Side-chain swaps in a minibinder against a Streptomyces DUF6415 protein

The surface covered by the binder consisted of two helical stretches of the target and the loop between them. It was rich in arginine, with exposed nonpolar side chains on the loop and small polar ones along the later helix. The target was a DUF6415 family natural product biosynthesis protein from Streptomyces, possibly just one domain of it, and the binder was a 76-residue minibinder. Every structure and binding outcome described here was predicted by computation, and none was measured.

Target sequence: MTTTVAKLRADAEVLALVETALSWDLHSADLPAVEDALSMAQKFTGYGRAVVDELRTQCLNIVADSDVAARATATLGEASRRLYLRPLVGSASPRSAAQRAQNLARLVQSLLRAVEQVNEARALITRSQQGAHTTSKGTS

Starting binder sequence: MIKELIKLRLEGFDVLAKAVNEYVGHDEVMELYSEYLLLLEKLAGSPNLKKQIKKVKKAIKKNKKEIKKIKKKIKQ

The two are predicted to dock like this:
Amino acid sequence: MTTTVAKLRADAEVLALVETALSWDLHSADLPAVEDALSMAQKFTGYGRAVVDELRTQCLNIVADSDVAARATATLGEASRRLYLRPLVGSASPRSAAQRAQNLARLVQSLLRAVEQVNEARALITRSQQGAHTTSKGTS
Amino acid sequence: MIKELIKLRLEGFDVLAKAVNEYVGHDEVMELYSEYLLLLEKLAGSPNLKKQIKKVKKAIKKNKKEIKKIKKKIKQ
């Protein structure tokens, strides 16, 4: 994984927000303000779209009919539906805004897990290709 | 069977996303959406693809019906 310091800080910031959103009890009087939940949802949406782009690129380098490819394809398809819901309008309840943010936080986690799984599959292919390039010398 | 399951899951999202984006009965539709996400998470632990397909088909039919009820109620 090649990463800049700025990207590492951005990832850590988003992951901290994911943890915060997932801590909310939707049945509590203790929900965040609507605008705060919507702001977090926008950040998760932007980050999720960037991870989708990365996942799509990494999928070009794995076996197309593998189980990992099938799971990644499902994740990408679902992400495209979940990341492009229209923003909530001003009448959103605190519960609906928090739900939107929590659903997107879980999606961010799923996307990151999918990237990790594809990275592991790519590593296995690289090792297999290096082994496949080793040949025996012919006999005389 | 896995490709059929994926296609059905996406159909379920398309039905719900359309309803969410219409902003009619939005709180009730968001509950259906969140329930659908929880159903998919629960089913993902099951090795039985036929059972998953059955339950997703049932959920799609249920959600289409519930969305129509919600729209009717709001229009009155």

In the starting model, the binder's first helix ran along target A74, G77, E78, R81 and R82, then reached the loop at L85 and R86. The binder's own loop met target P87 to V89, and its second helix faced target R95, S96, Q99 and N103. Each mutant was made from the current lead, the best design up to that point, and compared with it.

1. With Y33→I introduced, the prediction showed looser binding. Y33, on the binder's second helix, had packed against target L85. In the mutant the binder took up a different pose, with the isoleucine against target L8. A shorter, β-branched side chain probably could not stand in for the ring at the original site.

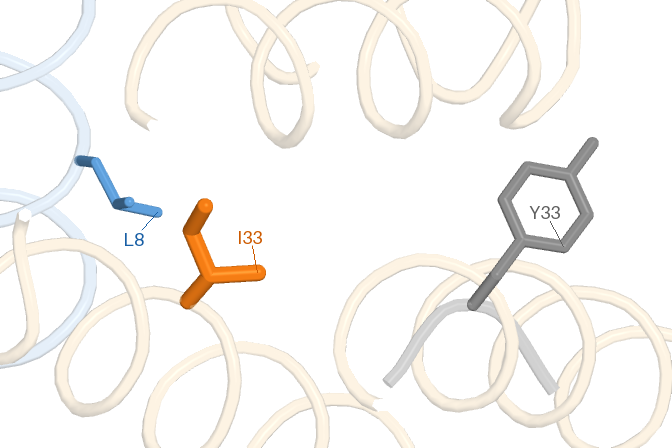
Y33→I near target L8, with the old binder laid onto the new pose; in the close-ups the old side chain is gray, the new one orange and the target's residues blue. Each close-up shows one of several predicted models, with close polar atoms joined by dashes; the description keeps to bonds found in a majority of the models.

2. According to the prediction, the E41→F mutant bound far worse than the current lead. E41, further along the second helix, had only grazed target R106, and with phenylalanine there the binder found no reliable placement. So slight a contact hardly explains the loss, though a bulky nonpolar ring may have suited this polar edge badly.

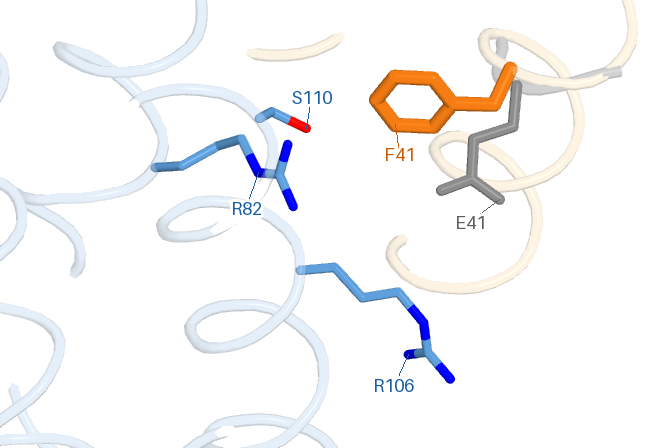
E41→F laid onto the earlier pose, with target R82, R106 and S110.

3. For the Y23→H mutant, computed binding was much weaker than the lead's. From the binder's loop, Y23 had hydrogen-bonded to the backbone of target P87 and rested on V89. The mutant gave no trustworthy complex. Histidine is shorter and more polar, and presumably could not supply the same reach and packing.

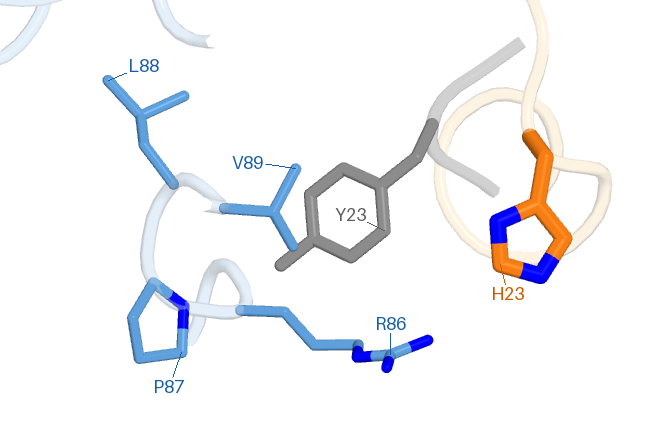
Y23→H laid onto the earlier pose, with target R86, P87, L88 and V89.

4. Swapping in L10→F left a much weaker predicted binder. L10, on the first helix, had sat against target G77, E78 and R81, where the glycine's lack of a side chain leaves a shallow hollow. No dependable pose emerged with phenylalanine, suggesting that a broad, rigid ring did not fit that space.

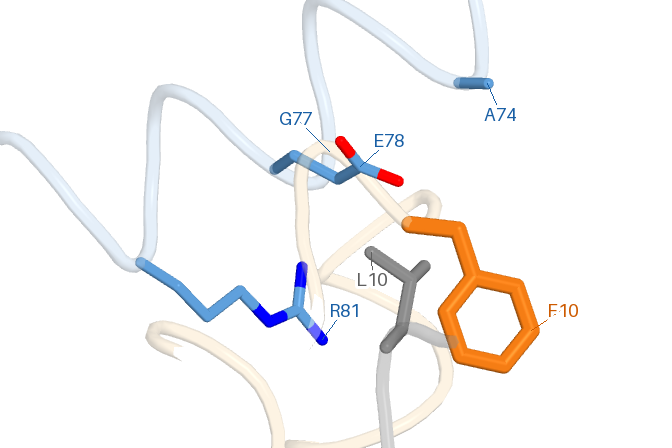
L10→F laid onto the earlier pose, with target A74, G77, E78 and R81.

5. When M30→P went in, modelled binding became far looser. M30, early in the second helix, had brushed target S96, Q99, R100 and N103. Proline kept only a faint touch on Q99, and the neighbouring binder residue E31 lost its hydrogen bond to that glutamine. Lacking an amide hydrogen and restricting the backbone, proline may have distorted this part of the helix.

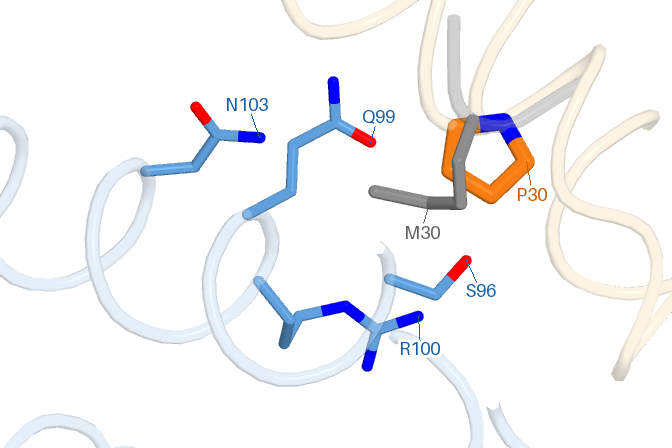
M30→P with target S96, Q99, R100 and N103.

6. The prediction put N21→Y far below the current lead. At the end of the first helix, N21 had packed on target L85 and R86 and hydrogen-bonded to R86 through both its main chain and its side chain, the latter reaching the target's backbone. The mutant could not be placed with confidence. Tyrosine was probably too large for such a close approach, and it lacked the amide.

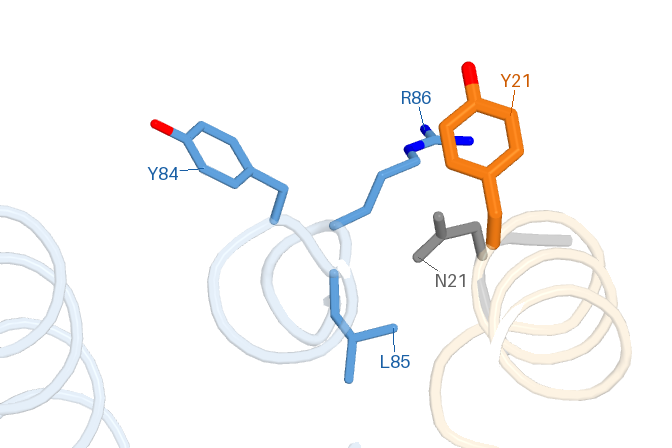
N21→Y laid onto the earlier pose, with target Y84, L85 and R86.

7. In the case of R9→W, predicted binding was weaker than that of the lead. R9, on the first helix, had formed a salt bridge with target E78. Tryptophan made no lasting contact, and binder L10 also lost its packing on E78. The arginine's charge seems to have helped hold the helix against this acidic spot.

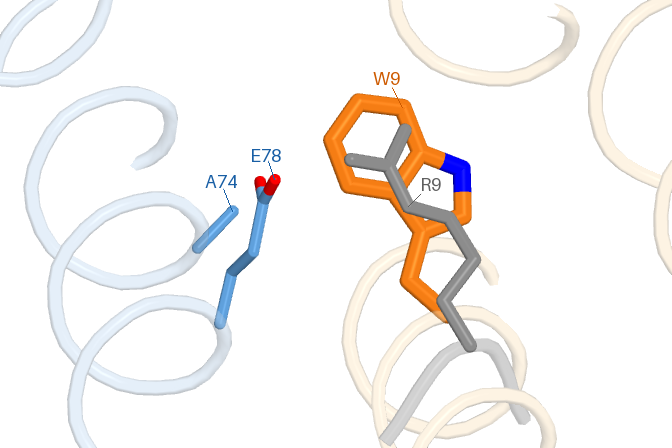
R9→W with target A74 and E78.

8. With V15→I swapped in, the design came out a stronger predicted binder and became the current lead. Neither valine nor isoleucine at this first-helix position made steady contact with the target, although binder L38, on the other helix, now packed on target R106. Isoleucine may have improved the binder's internal packing, but the contacts gave no direct explanation.

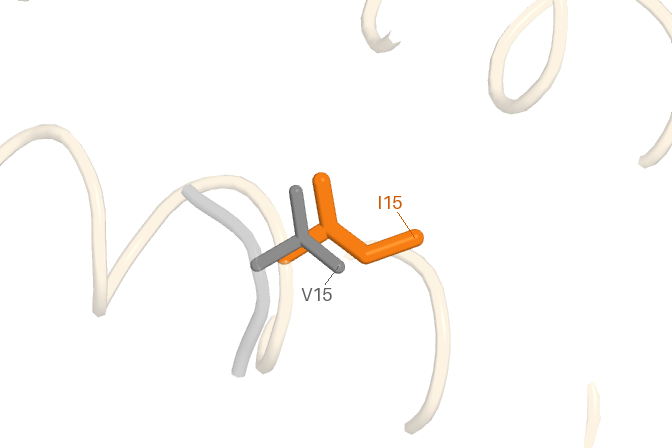
V15→I, with no target residue close enough to be drawn.

9. Introducing K7→R loosened the computed binding. Neither side chain at this first-helix position engaged the target, yet contacts shifted elsewhere. Binder I2 picked up target D67 and binder Y33 picked up R82, while binder F13, N21 and V24 lost their packing on target R81, L85 and R86, respectively. Why so conservative a swap should have rearranged the interface was unclear.

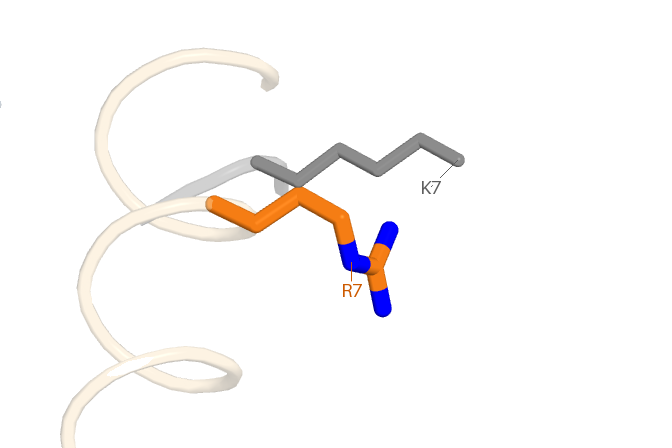
K7→R, with no target residue near enough to be shown.

10. By the prediction, the M30→D mutant bound better than the lead, and it was carried forward with V15→I. In that lead, M30 had packed on target R100. Aspartate instead lay against target S96 and hydrogen-bonded to it, while binder I6 and L38 lost their packing on target A70 and R106. A short carboxylate likely suited the serine, and the arginines nearby may have favored a negative charge.

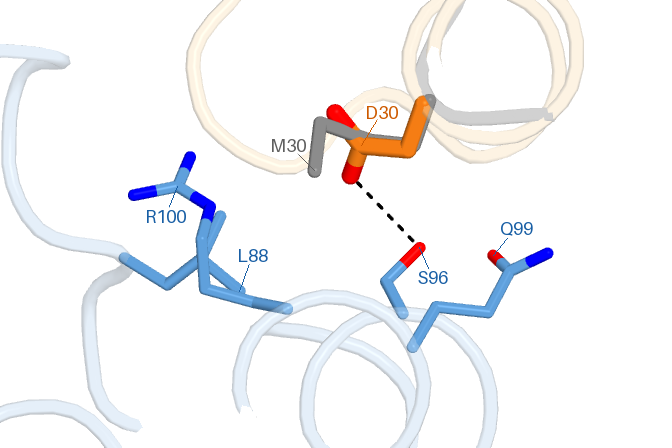
M30→D with target L88, S96, Q99 and R100.

11. The V20→T mutant had a modelled affinity far below the current lead's. V20, late in the first helix, had packed on target L85, and with threonine no convincing pose was found. The two side chains are nearly the same shape, so the likely cost was putting a hydroxyl where a methyl group had met the leucine.

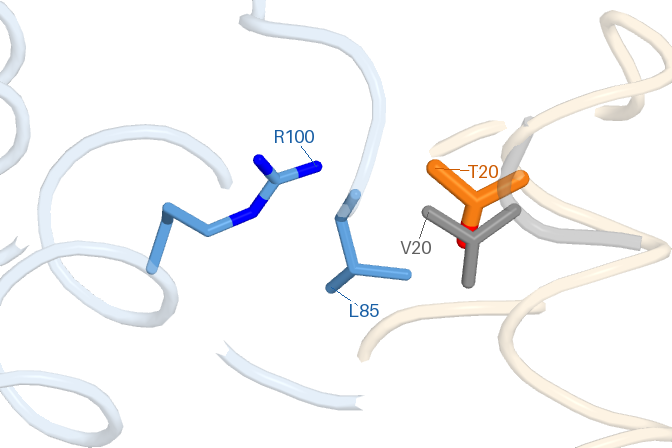
V20→T laid onto the earlier pose, with target L85 and R100.

12. Swapping in Y33→T made for a weaker predicted binder. The packing on target L85 disappeared, and threonine only skimmed target N103. Binder D30 moved from target S96 to Q99 and R100, binder A17 met target R81, and the salt bridge from binder R9 to target E78 was lost. As with isoleucine, a small branched residue apparently could not fill the tyrosine's place.

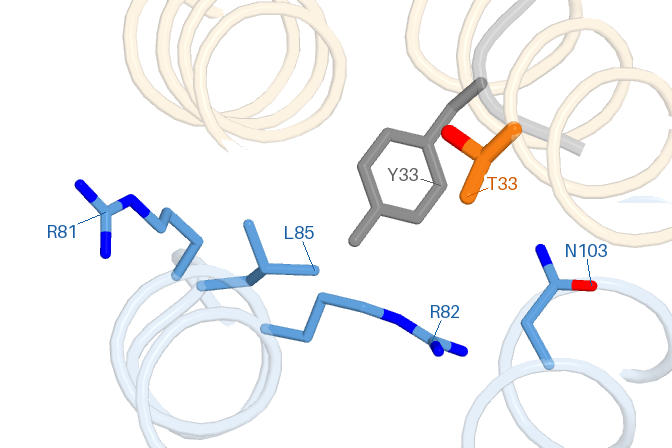
Y33→T with target R81, R82, L85 and N103.

13. Once L37→F was introduced, predicted binding was far looser. L37, on the second helix, had packed on both target R82 and N103. Phenylalanine kept R82 but traded N103 for R106. Binder D30 lost its packing on target S96 and gained a salt bridge to R100, and binder I6 and Y33 added packing on target A70 and R82. The new contacts did not compensate, perhaps because the ring had nudged the helix out of its better seating.

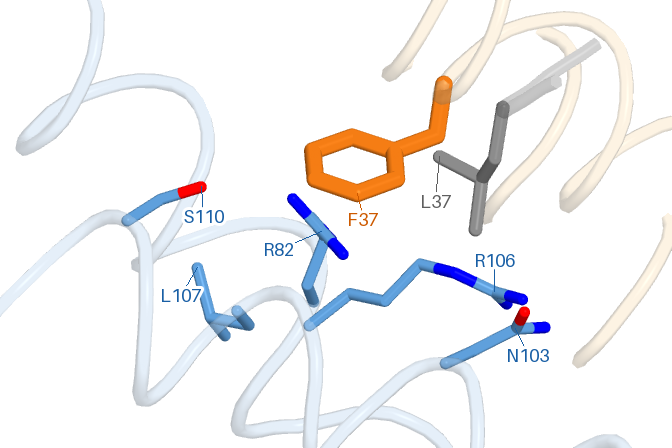
L37→F with target R82, N103, R106, L107 and S110.

14. According to the prediction, L10→M bound about as well as the current lead, which stayed in place. Methionine packed on target G77, E78 and R81 just as leucine had. Set beside the phenylalanine result, this suggested that the hollow accepted an aliphatic or flexible side chain of roughly leucine's size.

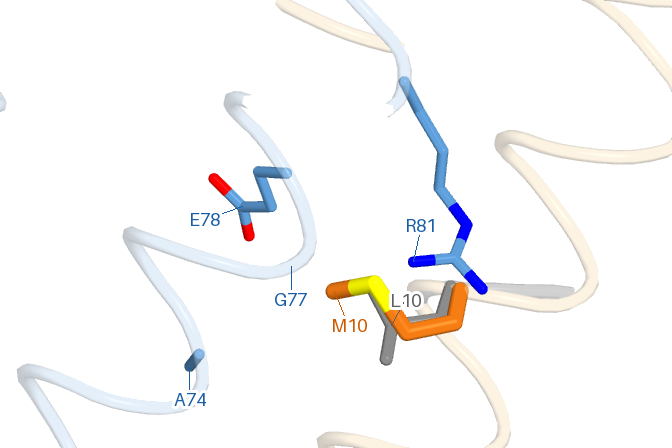
L10→M with target A74, G77, E78 and R81.

15. For G25→D, the computed binding was much weaker than the lead's. G25, in the binder's loop, had made only glancing contact with target L88 and S96, and the mutant had no well-defined pose. Those contacts explain little. The turn may have needed backbone angles that favor glycine, or there may have been no room for a side chain.

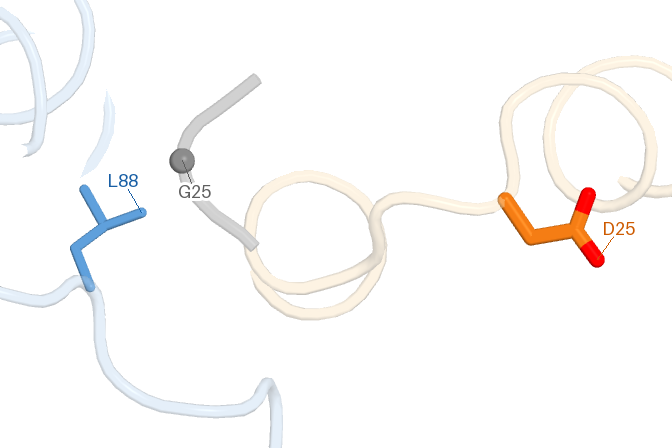
G25→D laid onto the earlier pose, with target L88.

16. With F13→L swapped in, the binder was predicted to be stronger, and this mutant became the current lead. On the first helix, leucine packed against target E78, R81 and R82 as phenylalanine had, and binder L38 regained its contact with target R106. The smaller residue may have settled more easily among these long side chains, letting the second helix draw closer.

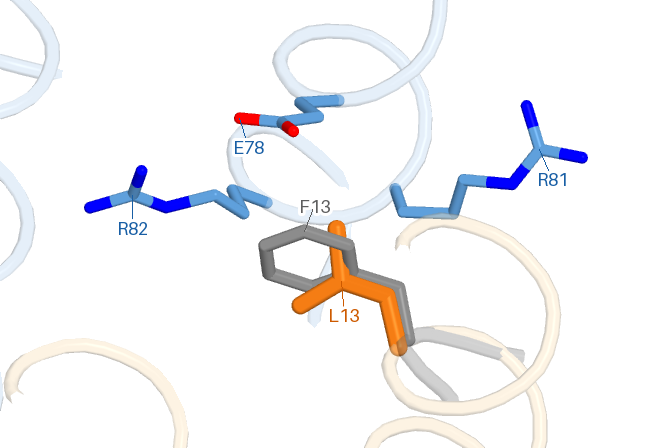
F13→L with target E78, R81 and R82.

17. Introducing D30→H gave looser binding in the model. Histidine packed on target L88 and S96 but did not keep the aspartate's hydrogen bond to S96. That loss, along with the loss of negative charge, supported the idea that this position needed the right polar group more than extra contact area.

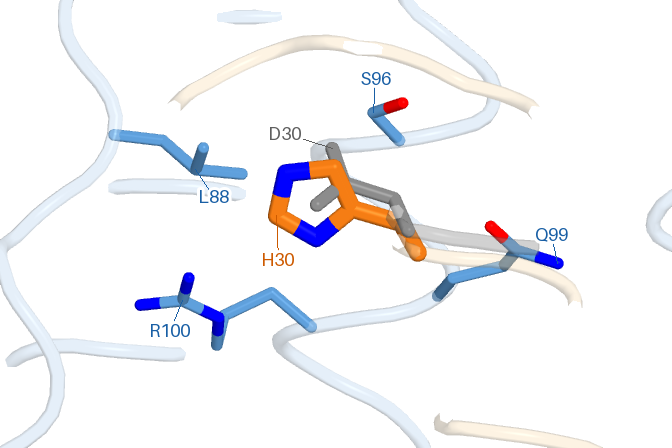
D30→H with target L88, S96, Q99 and R100.

18. The prediction had N21→L binding far worse than the current lead. The asparagine's packing on target L85 and R86 and its hydrogen bonds to R86 gave way to a complex too uncertain to interpret. Leucine is close to asparagine in size, so together with the tyrosine result this pointed to the amide itself as the important feature.

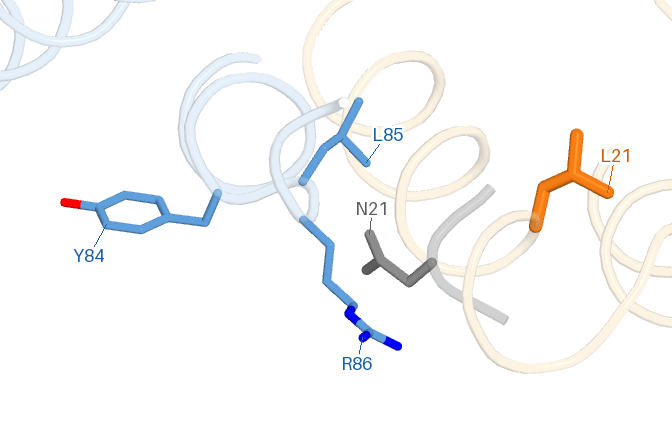
N21→L laid onto the earlier pose, with target Y84, L85 and R86.

19. As for E41→Q, its predicted binding was on par with the lead's, and the swap was not kept. Glutamine grazed target R106 much as glutamate had. The charge therefore seemed dispensable, and the earlier result with phenylalanine more likely reflected bulk or lost polarity.

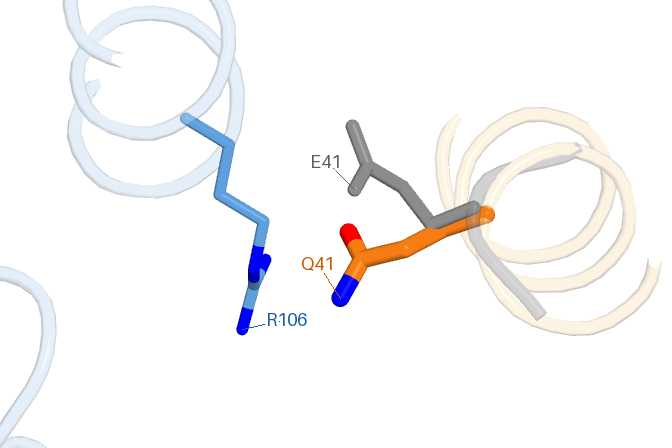
E41→Q with target R106.

The best design overall carried F13→L/V15→I/M30→D. It was predicted to bind far better than the starting design, with a confidently modelled interface.

Final binder sequence: MIKELIKLRLEGLDILAKAVNEYVGHDEVDELYSEYLLLLEKLAGSPNLKKQIKKVKKAIKKNKKEIKKIKKKIKQ

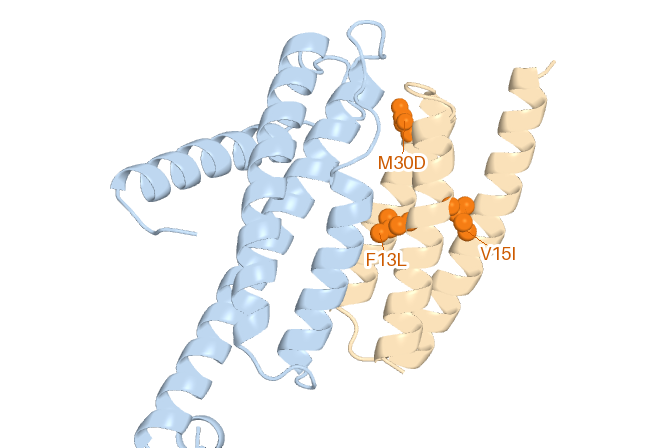
The whole final complex, with the target pale blue, the binder pale orange and the side chains that differ from the start as orange spheres.

Along the binder's first helix, the predictions favored a positive charge at position 9 for target E78 and medium-sized nonpolar side chains against the G77 to R82 patch: leucine or methionine at 10, and leucine at 13. Binder I6 on target A74 and the salt bridge from D14 to target R81 persisted but were not tested. Isoleucine was preferred at 15, away from the interface. At the target's loop, the predictions favored nonpolar cover for L85 from binder V20 and Y33, and an asparagine at 21 to bond with the R86 backbone. Binder Y23 and G25 were also worth keeping, although neither made a steady contact in the final model.

On the second helix, the predictions favored aspartate at 30 for target S96, leucine at 37 against target R82 and N103, and either glutamate or glutamine at 41. Binder D27, E31 and S34, also untested, supplied polar bonds along the target's S93 to N103 stretch. The changes to avoid were aromatic rings at 9, 10, 37 and 41, proline or histidine at 30, small branched residues at 33, a hydroxyl at 20, loss of the amide at 21, and even arginine for lysine at 7. Overall, the models favored compact nonpolar packing and well-placed polar bonds over added bulk.